A binder for this site must cover exposed aromatic and aliphatic side chains while accommodating the acidic residues scattered among them. Burying the first can be favorable, but the second are costly to strip of water without a polar partner. The target is a DNA-binding protein from Mycobacteriales, possibly a single domain of it, and the binder is a helical miniprotein of 80 residues. All structures and binding effects described here are computed, not measured.

Target sequence: MSVSTELEQLLRDRFEISPDDFVNALRYLPASRPWAASLTEAEARLLDDADFAEDRDAFIAAGTEIAGHTAHLAVTAFTADEVASGLNISASRVRQKRLAGELWAIPDGQTWLFPILQFETGDNGGPTCQVRGLDQVLNALPGDLHPVAVAGFLRTPQPDLVHGRPMTPIEWLRTGGDVDQAVAAASAVDWYAT

Starting binder: LKEKIDELVDKQYEKFSKKPNVDKEKLKEIFDKAKKELYQLAEKLSDDDDDDDDDDILRLIKAKLKKYLFYFIIPLIFLF

Co-folded model of the target and the binder:
């Protein structure tokens, strides 16, 4: 099996993406460096140079995981037109909701993609509505969270969202849970605060 | 400077150790390694002697901690 064929198989098996999806993620989806928001480029390079520690293989593995998951979010996401059509709102309204932090979007070059996780979907696979109350939850999240961290929050059981067991925010909202409790959980997210 | 590093890391450990379904042994390992990385950075910056401002060093330490958390906490969350 060629290296190129093996790479394609691994990307499909681990992340459900193609090699082109992975290249696009490395090119356009972030290189977001939230830790560097307050740093000069020289300071950011200083920290990058200091990453020679004994955990280099773990660092590369983690970076690969983040890139793969980012690519998967992008390839399964809806376009703005699909969101507008599915939610029966104007494209201008989609943009307004994105800017207000009420719709979750990730950049893809000069356009925006809207991850599927935030929507209920119909028989045709398109969005029909946003998950109930999720606009408020998304608005309460820190604005600079990496898309993988947003997905992680939405898919991880939360200690304060308990109905028999800790539930993910998505499960909580879909099963009629109190939106204000999910908003409180989102407001408490501070993975990067020091 | 080591005291401040310990304080920063321990604060983050306490925050993440409270999450449900977290593997506390793996979390402890991650944060112990974070301390080692930050001590090494602190020594490197002090040995350069090109900046005596401890506040600048601490700012870089905080940024490195954020980078470490981004790369090593995100995968932990997806394993649940």

Each trial modifies the current lead, the best design so far, which is initially the starting binder. Residues belong to the binder unless identified as the target's.

## Trial 1: Position 73

Valine in place of Ile73 leaves predicted affinity about the same. Neither side chain at this helix 3 position makes steady contact with the target, so the lost methyl group probably matters little. Although Phe78 gains a contact with the target's Phe153, the current lead stands.

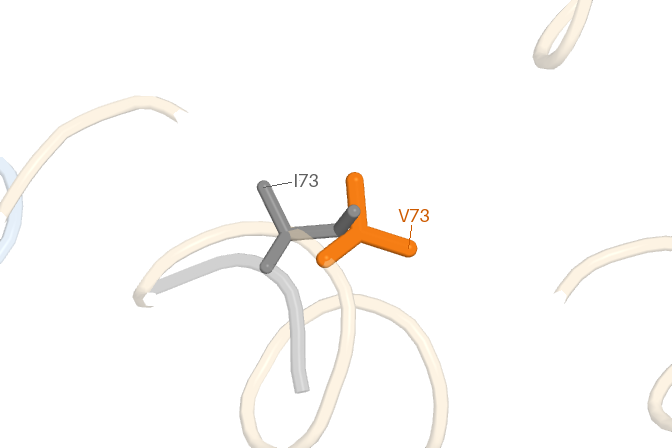
Valine in place of Ile73, with the old side chain gray and the new one orange; target residues, blue in these close-ups, are too distant to appear. Only one of the repeated predictions is pictured each time, with dashes for its possible hydrogen bonds; the description keeps to bonds found in a majority of the models.

## Trial 2: Position 77

With valine in place of Ile77, predicted affinity hardly moves. Isoleucine, near the end of helix 3, rests against the target's Gly152 and Trp191, whereas valine only grazes the target's Gly152 and Thr156. This packing appears dispensable, but the substitution is not kept.

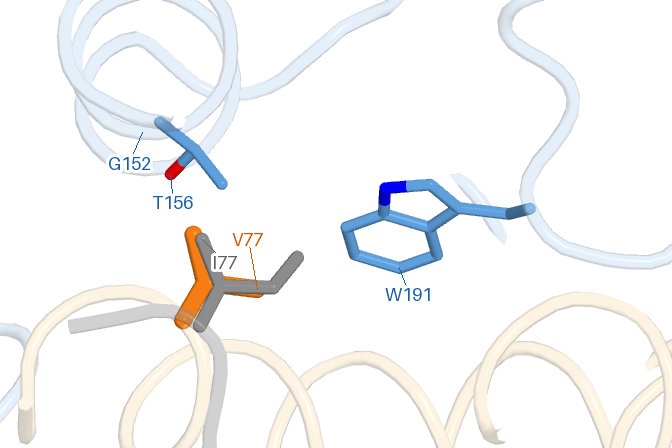
Valine in place of Ile77, beside the target's Gly152, Thr156 and Trp191.

## Trial 3: Positions 20 and 37

Phenylalanine in place of Pro20 and histidine in place of Glu37 together produce no clear change in predicted affinity. Loop position 20 trades the target's Pro159 for its Trp191. In helix 2, histidine removes a negative charge near the target's Asp55 and lies against its Phe52. These plausible improvements yield no net gain, and neither is retained.

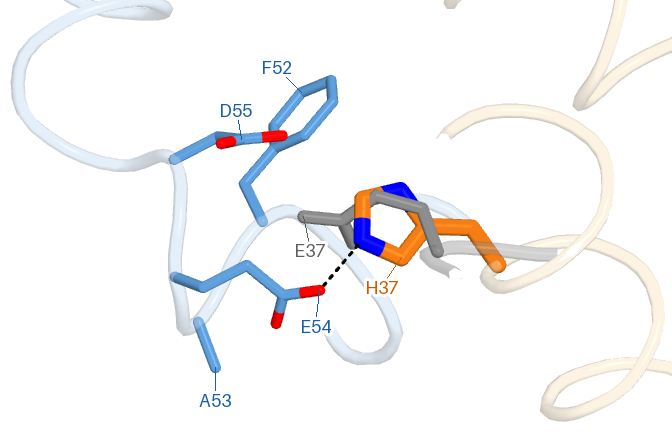
Histidine in place of Glu37, near target residues Phe52, Glu54 and Asp55.

## Trial 4: Positions 20 and 21

Predicted affinity holds steady with asparagine in place of Pro20 and tyrosine in place of Asn21. Asparagine preserves the contact with the target's Pro159. Where Asn21 only brushed the target's Pro157, tyrosine covers its Thr156 and Pro159. The extra loop-to-loop contact does not displace the current lead.

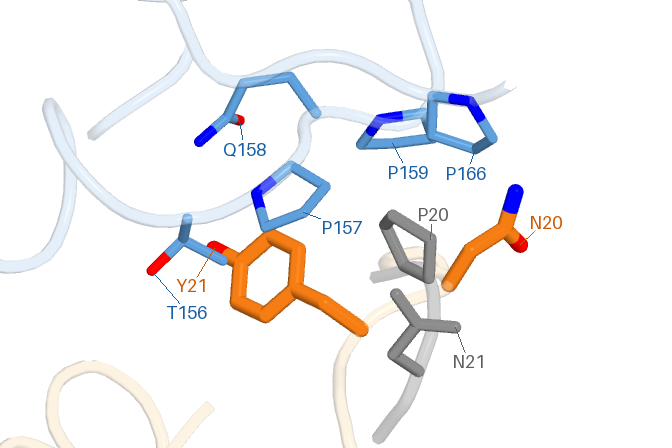
Asparagine in place of Pro20 and tyrosine in place of Asn21, beside target residues Thr156 to Pro159.

## Trial 5: Positions 19 and 78

Alanine in place of Lys19, paired with tryptophan in place of Phe78, is neutral for predicted affinity. Position 19 loses only a glancing contact. Just beyond helix 3, Phe78 touches the target's Val148 and Gly152, and the larger indole also reaches its His69, Ala151 and Arg155. Losses elsewhere, including Gln12's hydrogen bond to the target's Ala193 backbone, may offset this. The pair is set aside.

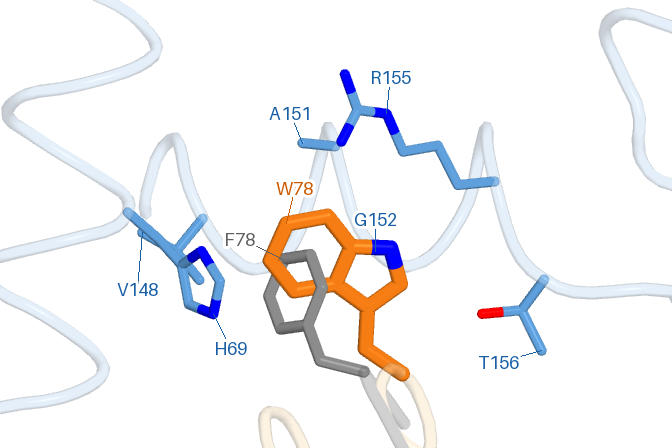
Tryptophan in place of Phe78, among the target's His69, Val148, Ala151, Gly152 and Arg155.

## Trial 6: Position 64

Tyrosine in place of Lys64 gives essentially the same predicted affinity. This helix 3 position exchanges a salt bridge with the target's Asp51 for packing against its Leu47, Ala50 and Phe52. Lys67 also loses its bridge to that aspartate. Nonpolar contact may compensate for the ion pairs, and the current lead is unchanged.

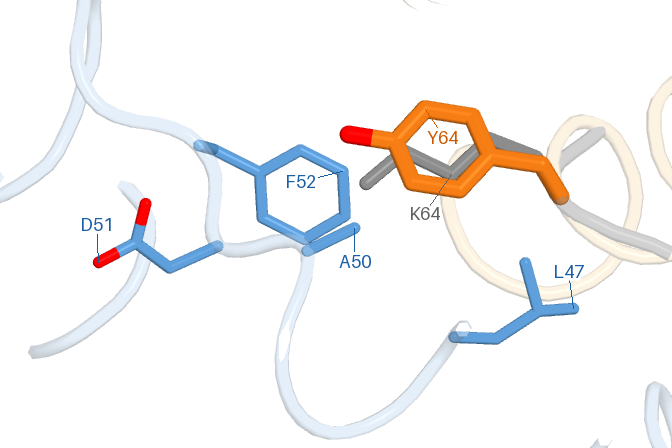
Tyrosine in place of Lys64, with the target's Leu47, Ala50, Asp51 and Phe52.

## Trial 7: Positions 60 and 77

Combining methionine in place of Leu60 with valine in place of Ile77 has little effect on predicted affinity. Leucine, in helix 3, touches the target's Glu43, and the longer methionine extends to its Leu46 and Leu47. Valine makes no steady contact. Since valine alone is also neutral, methionine seems to add little, and neither is adopted.

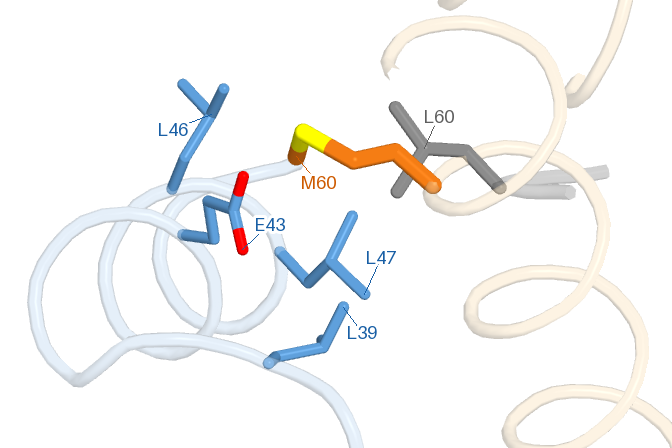
Methionine in place of Leu60, facing the target's Glu43, Leu46 and Leu47.

## Trial 8: Positions 59 and 68

With alanine in place of Arg59 and leucine in place of Tyr68, predicted affinity decreases. The variant cannot be placed on the target with confidence, so its contacts are unknown. Alanine cannot reproduce arginine's salt bridge to the target's Glu43. Tyr68 has no steady target contact in the current lead but might support helix 3. Either loss could be responsible, and both substitutions are dropped.

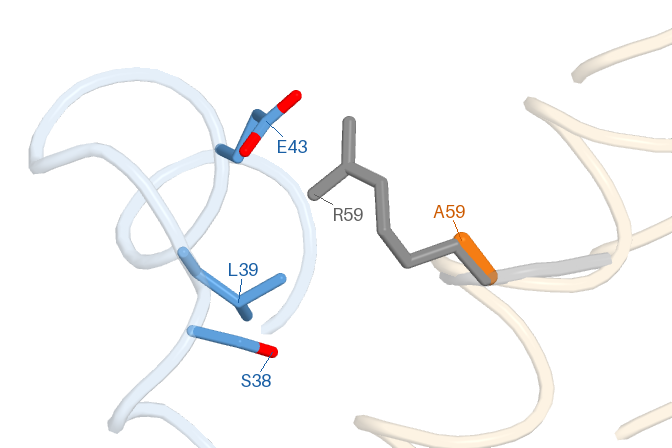
Alanine in place of Arg59, laid onto the earlier design's pose near the target's Ser38, Leu39 and Glu43.

## Trial 9: Position 33

Asparagine in place of Lys33 makes no appreciable difference to predicted affinity. The helix 2 lysine lies against the target's Asp55 and forms a salt bridge with it, while the shorter asparagine has no steady partner. The ion pair may barely repay the cost of shedding water. Lysine stays.

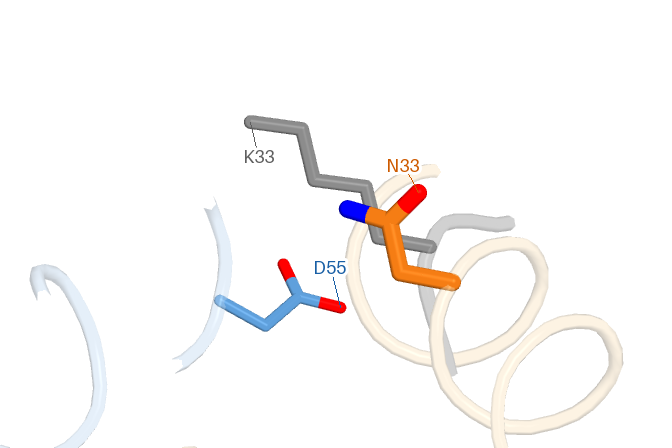
Asparagine in place of Lys33, opposite the target's Asp55.

## Trial 10: Positions 44 and 77

Predicted affinity is similar with leucine in place of Lys44 and serine in place of Ile77. Position 44, in helix 2, loses a marginal contact with the target's Ala50. Serine gives up isoleucine's packing, while its backbone hydrogen-bonds to the target's Thr156. Position 77 again tolerates a smaller residue, though the current lead remains.

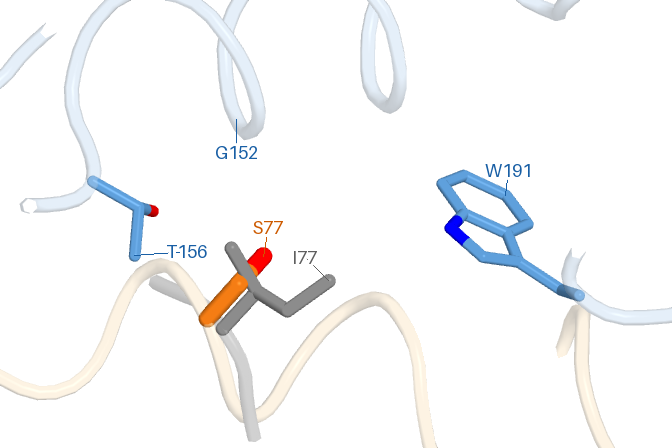
Serine in place of Ile77, near the target's Gly152, Thr156 and Trp191.

## Trial 11: Position 74

Valine in place of Ile74 leaves predicted affinity roughly level. From helix 3, isoleucine meets the target's Val148, Ala149 and Trp191, whereas valine scarcely reaches its Val148. The contacts do not explain why this loss is tolerated. Valine is not carried forward.

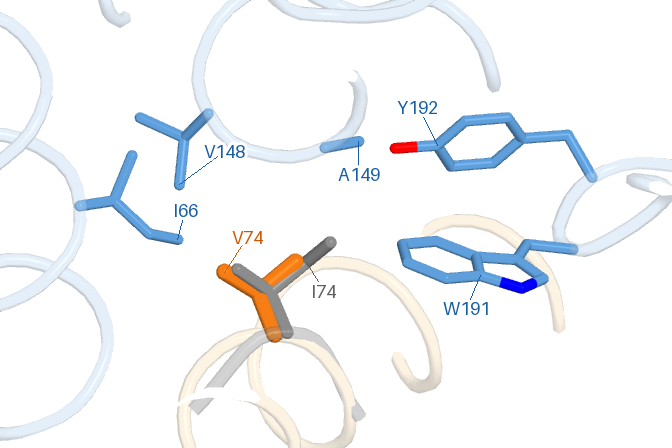
Valine in place of Ile74, with the target's Val148, Ala149 and Trp191.

## Trial 12: Position 67

No real shift in predicted affinity follows from valine in place of Lys67. This helix 3 lysine lies along the target's Trp35 and Phe59 and pairs with its Asp48 and Asp51. Valine instead touches the target's Pro34 and Phe52, and Lys64's salt bridge also disappears. These ion pairs seem replaceable, but the current lead is retained.

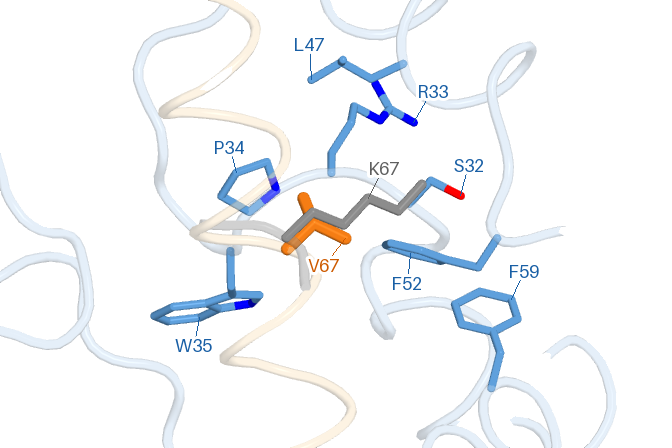
Valine in place of Lys67, among the target's Pro34, Trp35, Phe52 and Phe59.

## Trial 13: Positions 59 and 70

Proline in place of Arg59, together with valine in place of Phe70, decreases predicted affinity. No reliable bound arrangement emerges. Proline removes the charge that pairs with the target's Glu43 and may distort helix 3. Valine lacks the ring that contacts the target's Trp35, Ile66 and His146. The effects cannot be separated, and the pair is discarded.

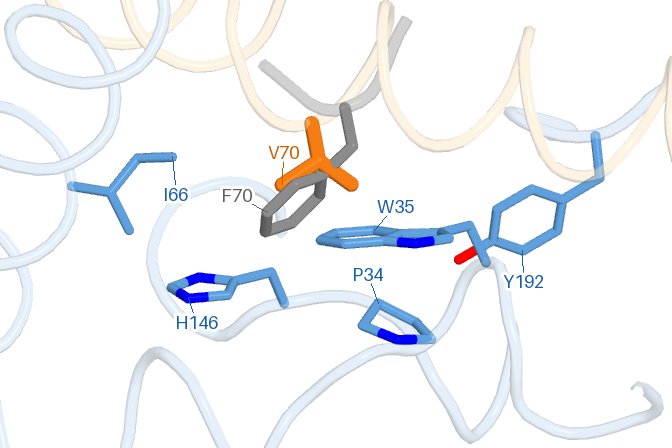
Valine in place of Phe70, near the target's Trp35, Ile66 and His146.

## Trial 14: Positions 64 and 78

Glutamate in place of Lys64 and tyrosine in place of Phe78 increase predicted affinity. Tyrosine covers the same target residues as tryptophan did and adds a hydrogen bond to the target's Arg155. Glutamate gives up the salt bridge to the target's Asp51 and lies against its Phe52, despite the like charge of its nearby Glu54. Lys67 loses its salt bridges, while Leu41 and Lys44 settle against the target's Phe52.

The gain could come from the new hydrogen bond, the repacking of helix 2, or both. The variant becomes the current lead with both substitutions.

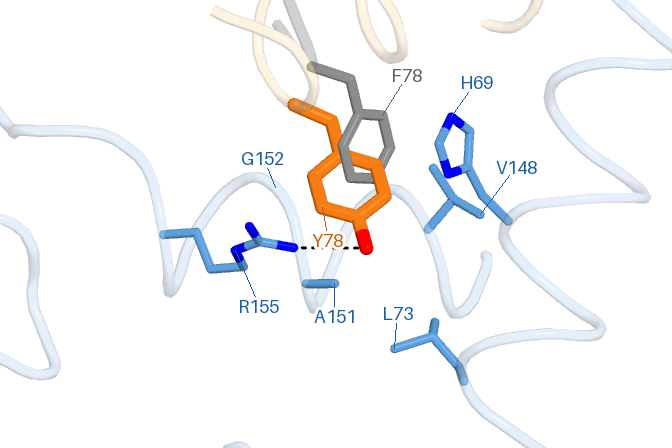
Tyrosine in place of Phe78, beside the target's His69, Val148, Ala151, Gly152 and Arg155.

## Trial 15: Position 74

With methionine in place of Ile74, predicted affinity increases. Methionine keeps contact with the target's Val148, Ala149 and Trp191, and reaches its Ile66 instead of its Tyr192. Because valine was neutral here in the earlier lead, the benefit probably reflects the fit of a flexible, unbranched chain more than a simple dependence on size. Met74 joins the current lead.

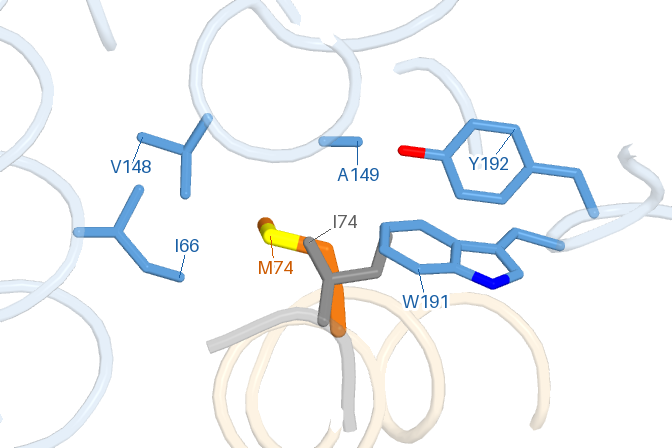
Methionine in place of Ile74, among the target's Ile66, Val148, Ala149, Trp191 and Tyr192.

## Trial 16: Position 12

Predicted affinity decreases with serine in place of Gln12. Glutamine reaches from helix 1 to hydrogen-bond with the target's Ala193 backbone, while the shorter serine makes no steady contact. Farther away, Glu64 leaves the target's Phe52 and approaches the like charge of its Asp51. The lost hydrogen bond may be only part of the cause, since trial 5 loses it without a net penalty. Glutamine stays.

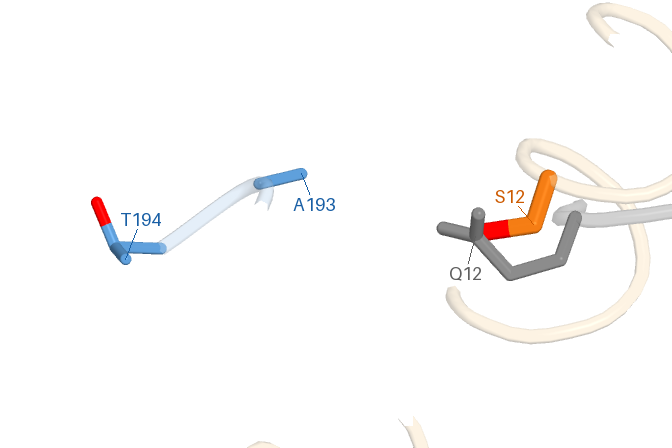
Serine in place of Gln12, near the target's Ala193 and Thr194.

## Trial 17: Positions 19 and 37

Tyrosine in place of Lys19 and asparagine in place of Glu37 bring an increase in predicted affinity. Where lysine had no steady contact, tyrosine lies against the target's Thr156 and Pro159 and hydrogen-bonds to its Gln158. Like the glutamate in the current lead, asparagine touches the target's Phe52 and hydrogen-bonds to its Asp55, but it brings no negative charge to this acidic patch.

Either substitution could account for the gain, which comes despite Gln12 and Lys15 losing their hydrogen bonds to the target's backbone. Both are kept.

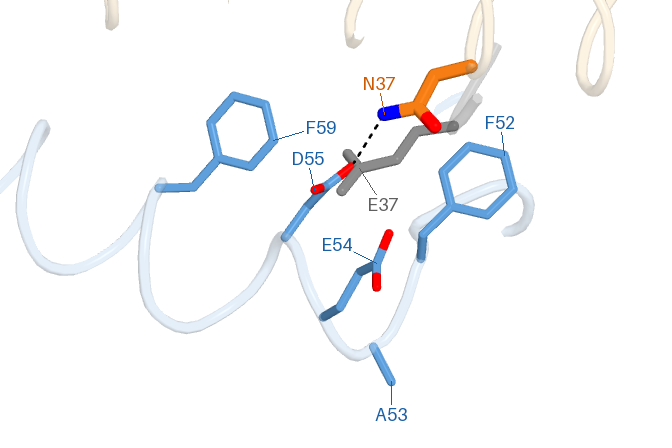
Asparagine in place of Glu37, facing the target's Phe52, Glu54 and Asp55.

## What the predictions favor

The best design carries Tyr19, Asn37, Glu64, Met74 and Tyr78. Its predicted affinity is far higher than that of the starting binder, and its interface is modelled with confidence.

Final binder: LKEKIDELVDKQYEKFSKYPNVDKEKLKEIFDKAKKNLYQLAEKLSDDDDDDDDDDILRLIKAELKKYLFYFIMPLIYLF

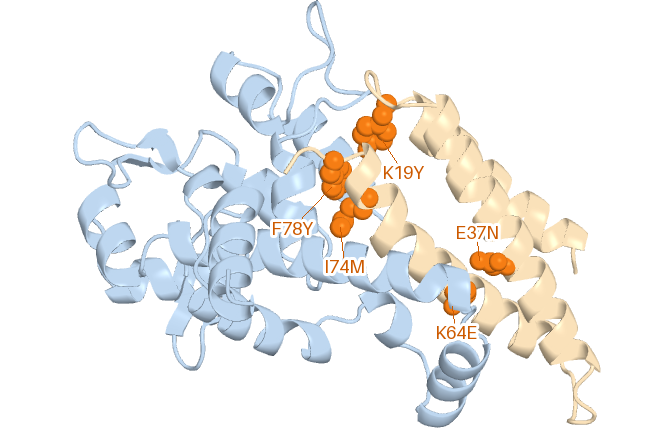
The final complex, with the target pale blue, the binder pale orange and side chains that differ from the start as orange spheres.

The predictions favor a nonpolar face on helix 3. Phe70, Tyr71 and Phe72 together cover the target's Trp35, Phe59, Ala62 and Ile66, although none is varied alone. Position 74 does best with methionine, next to the target's Ala149 and Trp191.

In the flanking loops, the favored combinations include tyrosines at 19 and 78, which offer both a ring and a hydrogen-bonding group. The partners can shift: Tyr78 ends up hydrogen-bonded to the target's Trp191, with Phe80 occupying much of its former site. Near the target's Glu54 and Asp55, the best design uses a neutral amide at 37. Glu64 is tolerated but has no steady target contact in the final model.

The predictions argue against shortening Gln12 to serine, and for caution in replacing Arg59, which pairs with the target's Glu43 and is missing from both variants that lack a reliable pose. Proline within helix 3 and a small residue at 70 are also suspect. The salt bridges from positions 33, 64 and 67 appear expendable, and added bulk alone is no dependable route to higher predicted affinity.